Reading a nanobody's fit to a proline-bearing strand

An exposed proline, held in a strand between an isoleucine and a histidine, is the landmark of this site. It belongs to a putative restriction endonuclease domain-containing protein from Bacteria, and the binder facing it is a nanobody. Every structure and every binding effect described here is computed, not measured.

Target: MGSPDPKPTPGPFRADQLQDGDRYELSNGHPIYCPPADPEDASRTLTGAAVIASDPEVAWAGIDAGFALTPRTLRAPDVAVAAPTDARGWREGAPSLAVEYAGVGRDEADLRVKIGELLAGGTSYAWVARLTGPRRVEVHRPGQPVQVYGSGDDLSTPGILRNPIPVDALFDRAAADRTVMRNLLQRAGYDGLDAVRAEGRSEARREGLRKGIAESILALLADRQLEVPAAARERIAACRDLAQLKTWLLAAARITDPARLFD
Starting binder: QVKLQESGGGLVQPGGSLRLSCASSVPILSLVAVGWYRQAPGKQRELVAGISFLGLTDYADSVKGRFTISRDDAKNTVFLQMNSLTTEDTAVYYCNARRSTPGGEYDYWGQGTQVTVSS

In silico complex, binder last:
């Protein structure tokens, strides 16, 4: 119930009346003051943002980006995933994924309203990462009860992120770094570090076999007391065709003239 | 809870000036609007001047051109500069702050400061 006295300024307010730097969100025309983030909350937001932004299927992610969900509702999730844009100003519509880090002193009533507004605006997944109490992420989806995930669990968002995110990666720098590395390797065409290692092992095995056959050709010719010119020795050492080397190996067992090795 | 402390009232001759201050216990930026109201004996309280969080100002017709509302975010204070005072400006002046929350908008009032304009 408002005061019977005349109000000094008009409201409700619209998103187009706010500018970058005004430190306010809007809920149905009501401004909500948003001071600079607590340093701990800000540091955690950066950890989660790095994990999300690195995902191979994420084309755009932002920190504290304003979304105009309606003309009178403007919300800025801590981390958001949305379609790519070149446009400046507030984003129209809702992010597909929104993440809120909630620490000491968080206004729970406003948080509940903010999540509801995001979901009603079209957000598919709204995560609340809890910085107080047991480590957990509360996952909100339209028309579903809240699901809670803790350490050891994974978070999945089919159609938004390629990879499940371990809950700990949203909180713990070491877990986040491992997740980011996998994601970046995937962008480079490797499923993970093991794929890089396997490629290296395969290359090493092929080179070892090549050298072994080349050395066997020379050893066989030496055992047969056949003189191998330096040019022939170099040609054998430089060959990278295993089938060709095997042919020469067989020839080295039968020939009487070293000049015929390559025939 | 927002606490407001007015100061700067007093006795002044017609044509004189006073500057009222309203110090806030919370950052002015967190207040959607701050306003000055006045109430003369036997009259209803009326809005004198207001300033929004966007810096938009509003004035009663009777004080336009004579009074100026301003804010100093670093000092958590809103000022009312009152010039060319007349006996009709005699009243108790109150600071009001409005704060927006998810549960609604709430008004907070100071205790008031007396302004008396007399020869």
């Amino acid at each position: 119930m408002g005061s019977p006295d005349p109000k000094p300024t008009p409201g409700p307010f619209r998103a187009d009346q706010l500018q970058d730097g005004d430190r306010y969100e809007l809920s149905n025309g009501h401004p909500i003051y948003c001071p600079p983030a607590d340093p701990e909350d800000a540091s955690r937001t950066l950890t989660g943002a790095a994990v999300i932004a690195s995902d191979p299927e994420v084309a755009w992610a932002g920190i504290d980006a304003g979304f105009a969900l309606t003309p009178r509702t403007l919300r800025a999730p801590d981390v958001a995933v949305a379609a790519p844009t070149d446009a400046r100003g507030w984003r129209e519509g809702a992010p597909s994924l929104a993440v809120e880090y909630a620490g000491v002193g968080r206004d729970e009533a406003d948080l509940r309203v903010k999540i509801g507004e995001l979901l009603a605006g079209g957000t598919s997944y709204a995560w609340v990462a809890r910085l107080t109490g047991p480590r957990r992420v509360e996952v909100h989806r339209p028309g579903q009860p809240v699901q809670v995930y803790g350490s050891g669990d994974d978070l999945s968002t089919p159609g938004i992120l390629r990879n499940p995110i371990p809950v700990d990666a949203l909180f713990d720098r070491a877990a986040a770094d491992r997740t980011v590395m996998r994601n970046l390797l995937q962008r480079a065409g490797y499923d993970g570090l093991d794929a890089v290692r396997a490629e290296g092992r395969s290359e090493a095995r092929r080179e070892g076999l090549r050298k072994g056959i080349a050395e066997s050709i020379l050893a066989l010719l030496a055992d047969r007391q056949l003189e191998v010119p330096a040019a022939a020795r170099e040609r054998i050492a430089a060959c990278r065709d295993l089938a060709q080397l095997k042919t020469w190996l067989l020839a080295a067992a039968r020939i009487t003239d070293p000049a015929r090795l390559f025939d | 809870q927002v606490k407001l402390q007015e100061s700067g009232g007093g006795l002044v001759q017609p044509g004189g000036s006073l500057r009222l201050s309203c110090a806030s216990s919370v950052p002015i930026l967190s207040l959607v609007a701050v306003g000055w109201y006045r109430q003369a004996p036997g009259k209803q309280r009326e809005l004198v001047a207001g300033i929004s969080f966007l810096g938009l100002t509003d004035y009663a017709d009777s004080v336009k051109g004579r009074f100026t509302i301003s804010r100093d975010d670093a000092k958590n204070t809103v000022f009312l500069q009152m010039n060319s005072l007349t006996t009709e400006d005699t009243a108790v002046y109150y600071c009001n702050a409005r704060r927006s929350t998810p549960g609604g908008e709430y008004d907070y009032w100071g205790q008031g400061t007396q302004v008396t304009v007399s020869s």

Residues are numbered sequentially along each chain. The landmark is the target's Pro31, beside His30, Ile32 and Tyr33. In the starting model, the binder's Val32 (CDR1), Phe53 (CDR2) and Ser100 (CDR3) all touch it. Phe53 also reaches the target's Phe13 and Tyr24, and the binder's Glu105 hydrogen-bonds to His30. Each round edits the best design so far, called the template.

Round 1. How does Ser30 to Asn with Asp58 to Ser look for binding?
Prediction: Poor; binding deteriorates, and the template stays. Ser30, in CDR1, rests against the target's Tyr33; Asp58, in CDR2, only grazes Pro8. The model places neither replacement confidently. Asparagine's bulkier polar group may suit the tyrosine ring less well, but the paired edits cannot be separated.

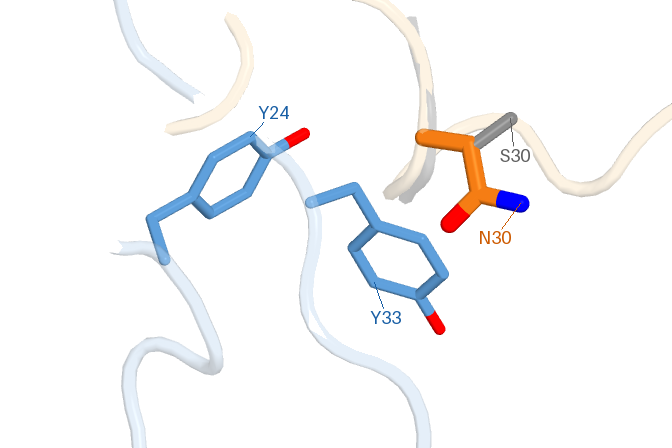
Ser30 to Asn beside the target's Tyr24 and Tyr33, laid onto the earlier pose: old side chain gray, new one orange, target residues blue. Throughout, dashed lines are the polar contacts of just the one model drawn; the discussion ignores those that don't recur across predictions.

Round 2. Which better describes the Ser30 to Met variant: a stronger binder than the template, or a weaker one?
Prediction: Neither; it binds about equivalently, and the template stays. Met30 still lies against the target's Tyr33, plausibly because its flexible, nonpolar chain tolerates an aromatic neighbour. Elsewhere Phe53 gains Leu18, while Ser100 loses its packing on Pro31.

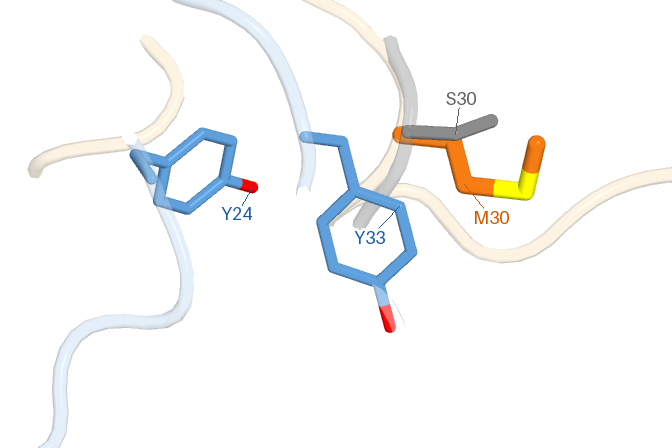
Ser30 to Met beside the target's Tyr24 and Tyr33.

Round 3. Categorise Phe53 to Met: affinity-enhancing, affinity-reducing, or affinity-neutral.
Prediction: Affinity-reducing; the template stays. Phe53 sits in CDR2 among the target's Phe13, Tyr24 and Pro31, and Met53 has no reliable placement there. Methionine is also nonpolar, so the likely loss is the flat aromatic ring.

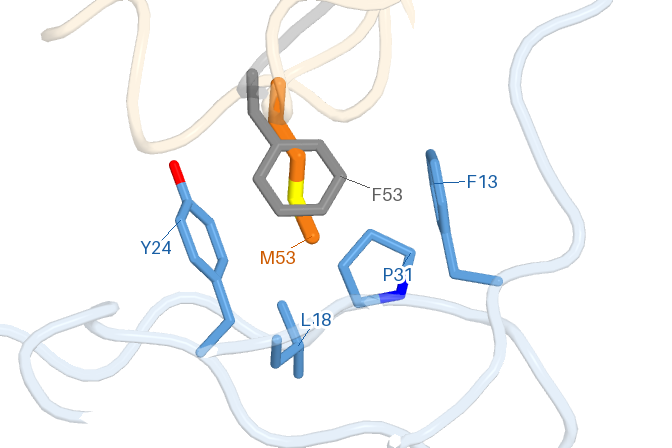
Phe53 to Met near the target's Phe13, Leu18, Tyr24 and Pro31.

Round 4. True or false: Ala33 to Ser with Phe53 to Gln makes the nanobody a weaker binder of the target.
Prediction: True, it becomes weaker, and the template stays. Ala33, in CDR1, makes only slight contact with the target's Pro8 and Thr9. Gln53 gives up the ring and puts a polar amide in a largely nonpolar pocket, a plausible cost, though Ser33 may contribute.

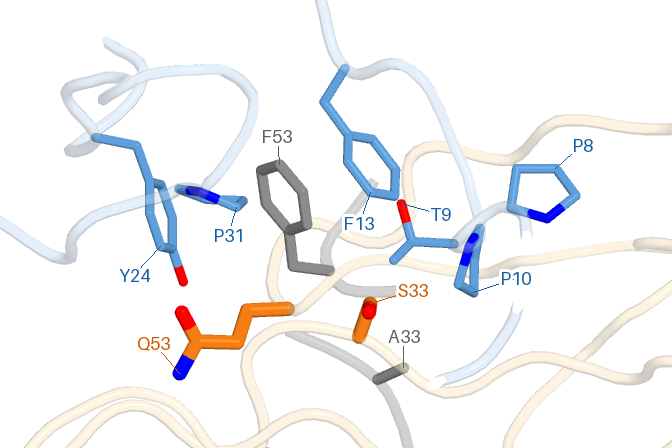
Phe53 to Gln and Ala33 to Ser, with target residues including Pro8, Phe13, Tyr24 and Pro31.

Round 5. Does Phe53 to Val with Pro102 to Lys weaken binding?
Prediction: Yes, it does, and the template stays. Val53 is nonpolar but small and ringless, so it probably fills less of the space by Phe13, Tyr24 and Pro31. Pro102, in CDR3, touches the target's Asp110; a lysine could in principle attract that acid, yet the model shows no dependable contact. The shares of the two edits remain unknown.

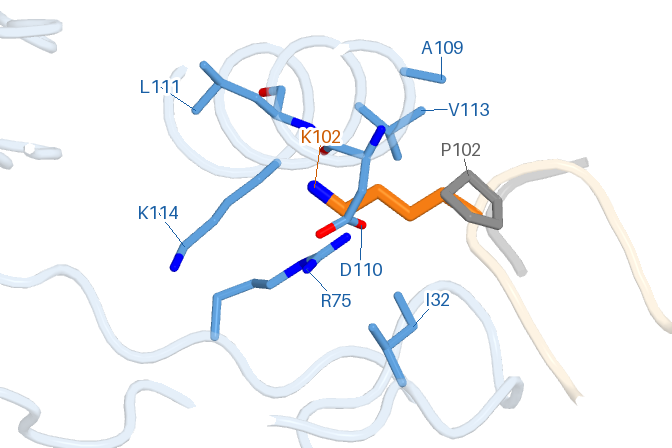
Pro102 to Lys laid onto the earlier pose, near target residues including Ile32, Ala109 and Asp110.

Round 6. Would you be so kind as to tell me whether the Ser100 to Ala variant binds the target more tightly or more loosely than the template does?
Prediction: More loosely, unfortunately; the template stays. In CDR3, Ser100's side chain hydrogen-bonds to the backbone of the target's Pro31. Alanine has no hydroxyl and cannot make that bond, which probably accounts for the loss.

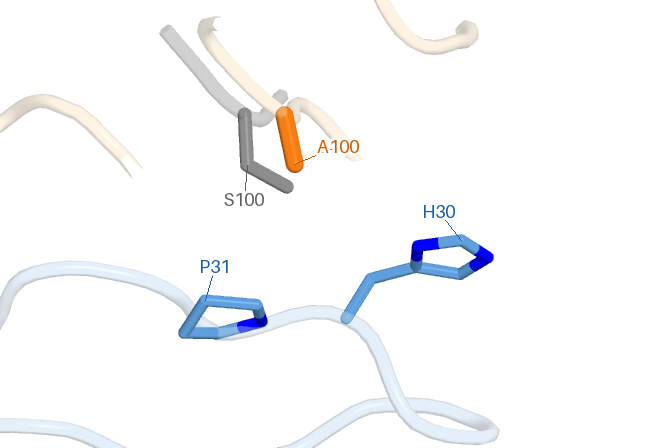
Ser100 to Ala beside the target's His30 and Pro31.

Round 7. How does Phe53 to Arg with Leu54 to Ala look for binding?
Prediction: Poor; binding deteriorates, and the template stays. Both CDR2 side chains touch the target's Phe13 beforehand, and neither replacement is placed reliably. Arginine brings charge to a mostly nonpolar patch while alanine shrinks the neighbouring contact; either could hurt.

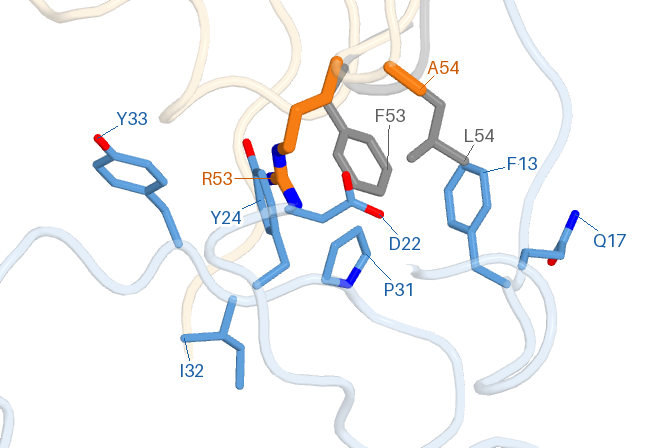
Phe53 to Arg and Leu54 to Ala laid onto the earlier pose, near target residues including Phe13, Tyr24 and Pro31.

Round 8. Which better describes the Ser30 to Asn, Val32 to Leu variant: a stronger binder than the template, or a weaker one?
Prediction: A weaker one; the template stays. Ser30 lies against the target's Tyr33 and Val32 against Pro31, both from CDR1. Leucine keeps the nonpolar character but is larger, so it may fit less neatly. Asn30 is again part of a losing pair, without being isolated.

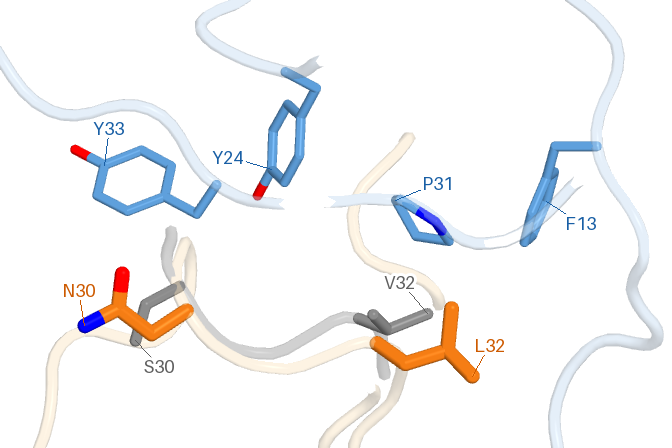
Val32 to Leu and Ser30 to Asn near the target's Phe13, Tyr24, Pro31 and Tyr33.

Round 9. Categorise Ser30 to Arg with Asp58 to Gly: affinity-enhancing, affinity-reducing, or affinity-neutral.
Prediction: Affinity-reducing; the template stays. Arg30 puts a long, charged chain where a small serine meets the target's Tyr33, and Gly58 leaves no side chain to reach Pro8. Both are possible causes, and the model settles neither residue.

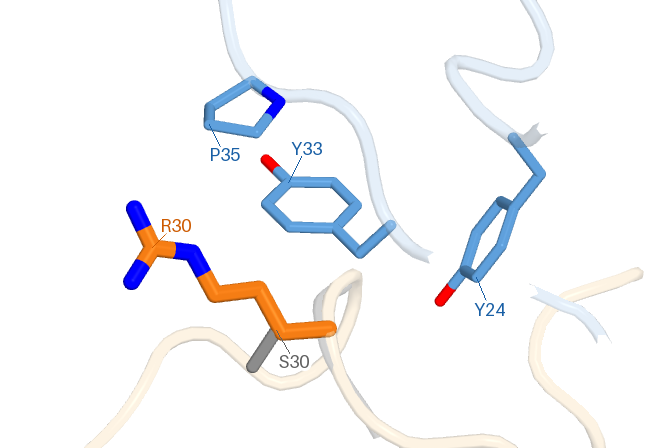
Ser30 to Arg laid onto the earlier pose, near the target's Tyr24, Tyr33 and Pro35.

Round 10. True or false: Ile51 to Phe with Glu105 to Asp makes the nanobody a weaker binder of the target.
Prediction: True, it becomes weaker, and the template stays. Ile51, in CDR2, only brushes the target's Thr9, whereas Glu105, in CDR3, hydrogen-bonds to His30. Aspartate keeps the charge but is shorter, so it may not reach. The bulkier Phe51 could also matter.

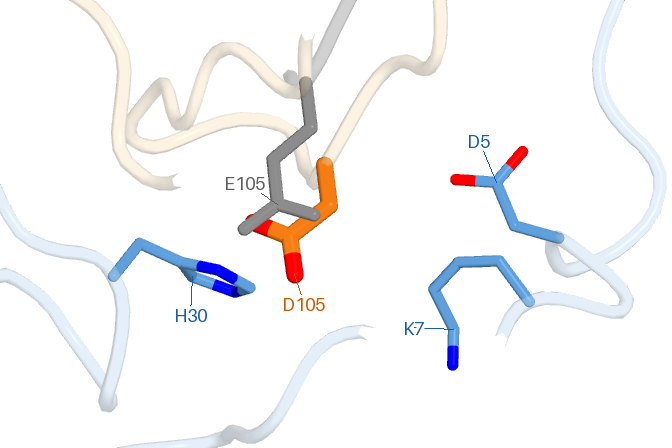
Glu105 to Asp near the target's Asp5, Lys7 and His30.

Round 11. Does Asp58 to Trp with Gly103 to Tyr weaken binding?
Prediction: No, it strengthens it, by a large margin; both edits enter the template. Trp58 now covers the target's Thr9 and Pro10, where Asp58 only skimmed Pro8. Tyr103, in CDR3, meets Ala109 and Val113, where glycine had no steady contact. Added aromatic surface plausibly outweighs the lost salt bridge between the binder's Arg45 and the target's Asp5, though the credit cannot be divided.

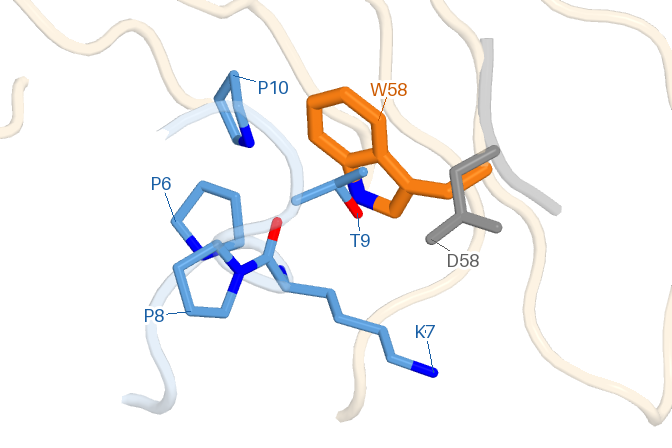
Asp58 to Trp near target residues Pro6 to Pro10.

Round 12. Would you be so kind as to tell me whether the Glu105 to Leu variant binds the target more tightly or more loosely than the template does?
Prediction: Much more loosely, unfortunately; the template stays. Leucine lacks the acid group that could pair with the target's His30. Yet Glu105 makes only light contact with His30 in this template, so the contacts do not fully explain so large a drop.

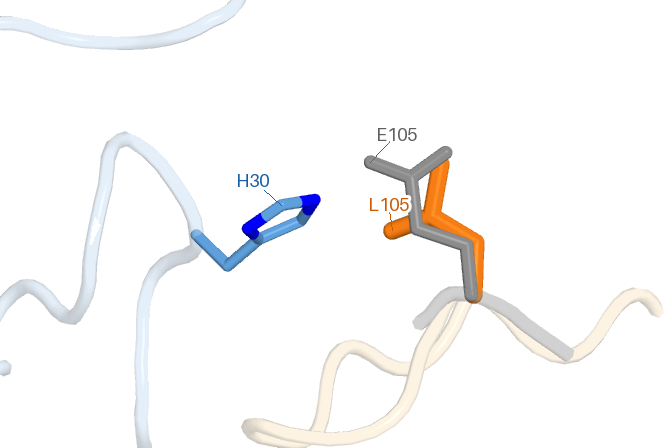
Glu105 to Leu beside the target's His30.

Round 13. How does Leu29 to Arg with Asp107 to Glu look for binding?
Prediction: Promising: binding improves, and both edits enter the template. In CDR1, Arg29 forms a salt bridge with the target's Asp22 while its backbone keeps a hydrogen bond to Tyr24. In CDR3, Asp107 sits near the like-charged Asp5; Glu107 has no steady contact. The new charge pairing probably helps, but the pose also shifts and the edits are not separated.

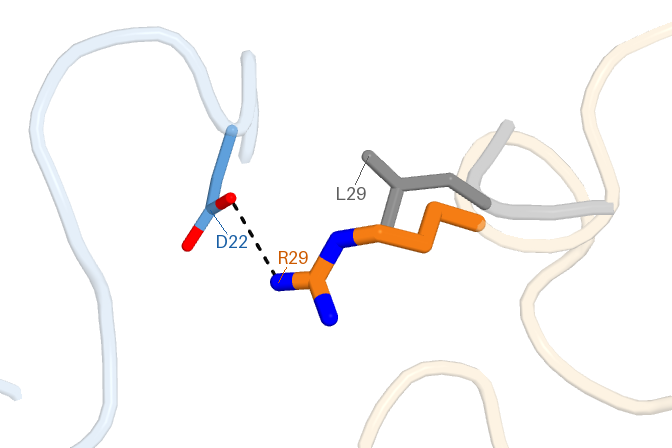
Leu29 to Arg near the target's Asp22, with the old binder laid onto the new pose.

Round 14. Which better describes the Pro102 to Ala, Tyr103 to Phe variant: a stronger binder than the template, or a weaker one?
Prediction: A weaker one; the template stays. Pro102 now touches the target's Ile32, Cys34 and Arg106, but Ala102 keeps only Arg106. Phe103 holds Tyr103's contacts with Gly105 and Arg106, minus the hydroxyl. The smaller residue at 102 is a likely contributor, not a proven one.

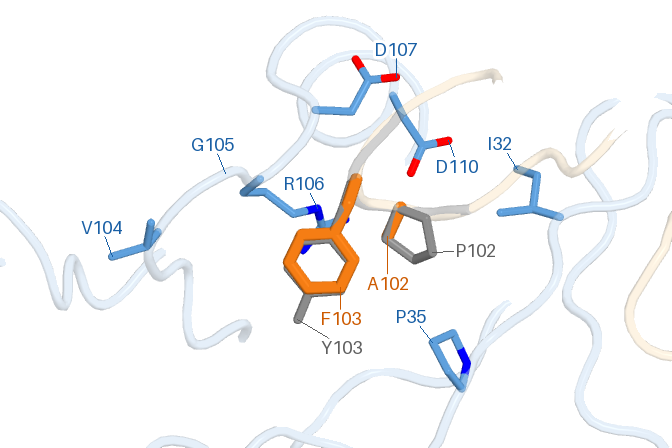
Pro102 to Ala and Tyr103 to Phe near target residues including Ile32, Gly105, Arg106 and Asp107.

Round 15. Categorise Leu31 to Phe: affinity-enhancing, affinity-reducing, or affinity-neutral.
Prediction: Affinity-enhancing; the edit enters the template. Both Leu31 and Phe31, in CDR1, only graze the target's Tyr24, and Val32 even loses its contact with Pro10. The contacts do not explain this gain.

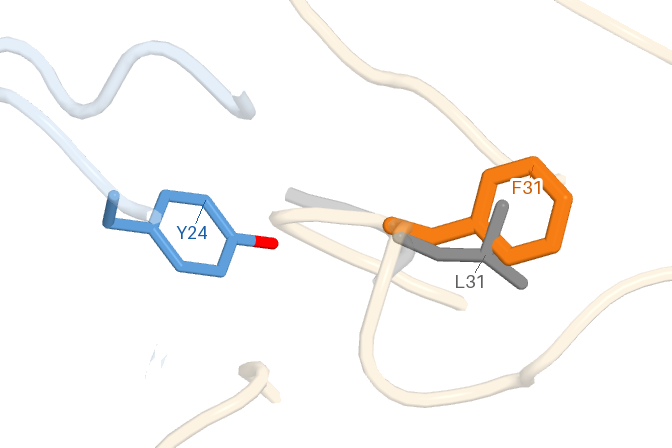
Leu31 to Phe beside the target's Tyr24.

The round 15 design is the best overall, predicted to bind far better than the start. It carries Leu29 to Arg, Leu31 to Phe, Asp58 to Trp, Gly103 to Tyr and Asp107 to Glu.

Final binder: QVKLQESGGGLVQPGGSLRLSCASSVPIRSFVAVGWYRQAPGKQRELVAGISFLGLTWYADSVKGRFTISRDDAKNTVFLQMNSLTTEDTAVYYCNARRSTPYGEYEYWGQGTQVTVSS

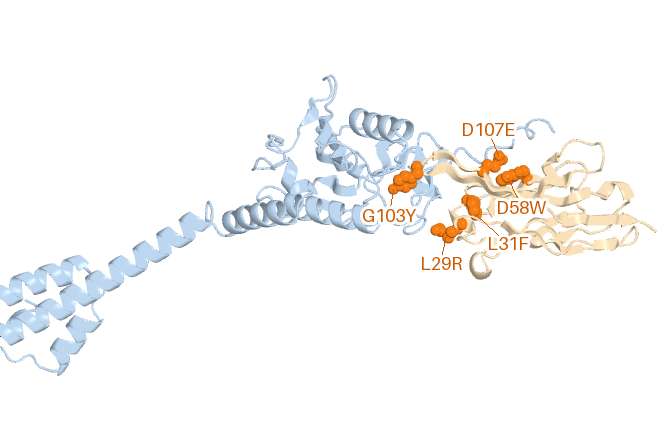
The whole final complex, target pale blue and binder pale orange, with side chains that differ from the start as orange spheres.

What does this target want from a binder? The predictions favor an aromatic ring at 53, against the target's Phe13, Leu18, Tyr24 and Pro31: methionine alone loses, and glutamine, valine and arginine lose in pairs. They favor serine at 100, whose hydroxyl alanine cannot replace, and glutamate at 105, where leucine fails badly and aspartate fails in a pair. At 30, serine or methionine serves; asparagine and arginine appear only in losing pairs. Tryptophan at 58, over Pro8 and Pro10, and tyrosine at 103, by Gly105 and Arg106, arrive together, so their separate worth is open. So is that of arginine at 29, facing Asp22, and glutamate at 107, which pairs with Lys7 in the final model. Phenylalanine at 31 helps for reasons the contacts leave unclear. Keeping valine at 32 and proline at 102 looks prudent, though neither is tested alone. Above all, avoid trading the ring at 53 for a polar, charged or merely smaller side chain.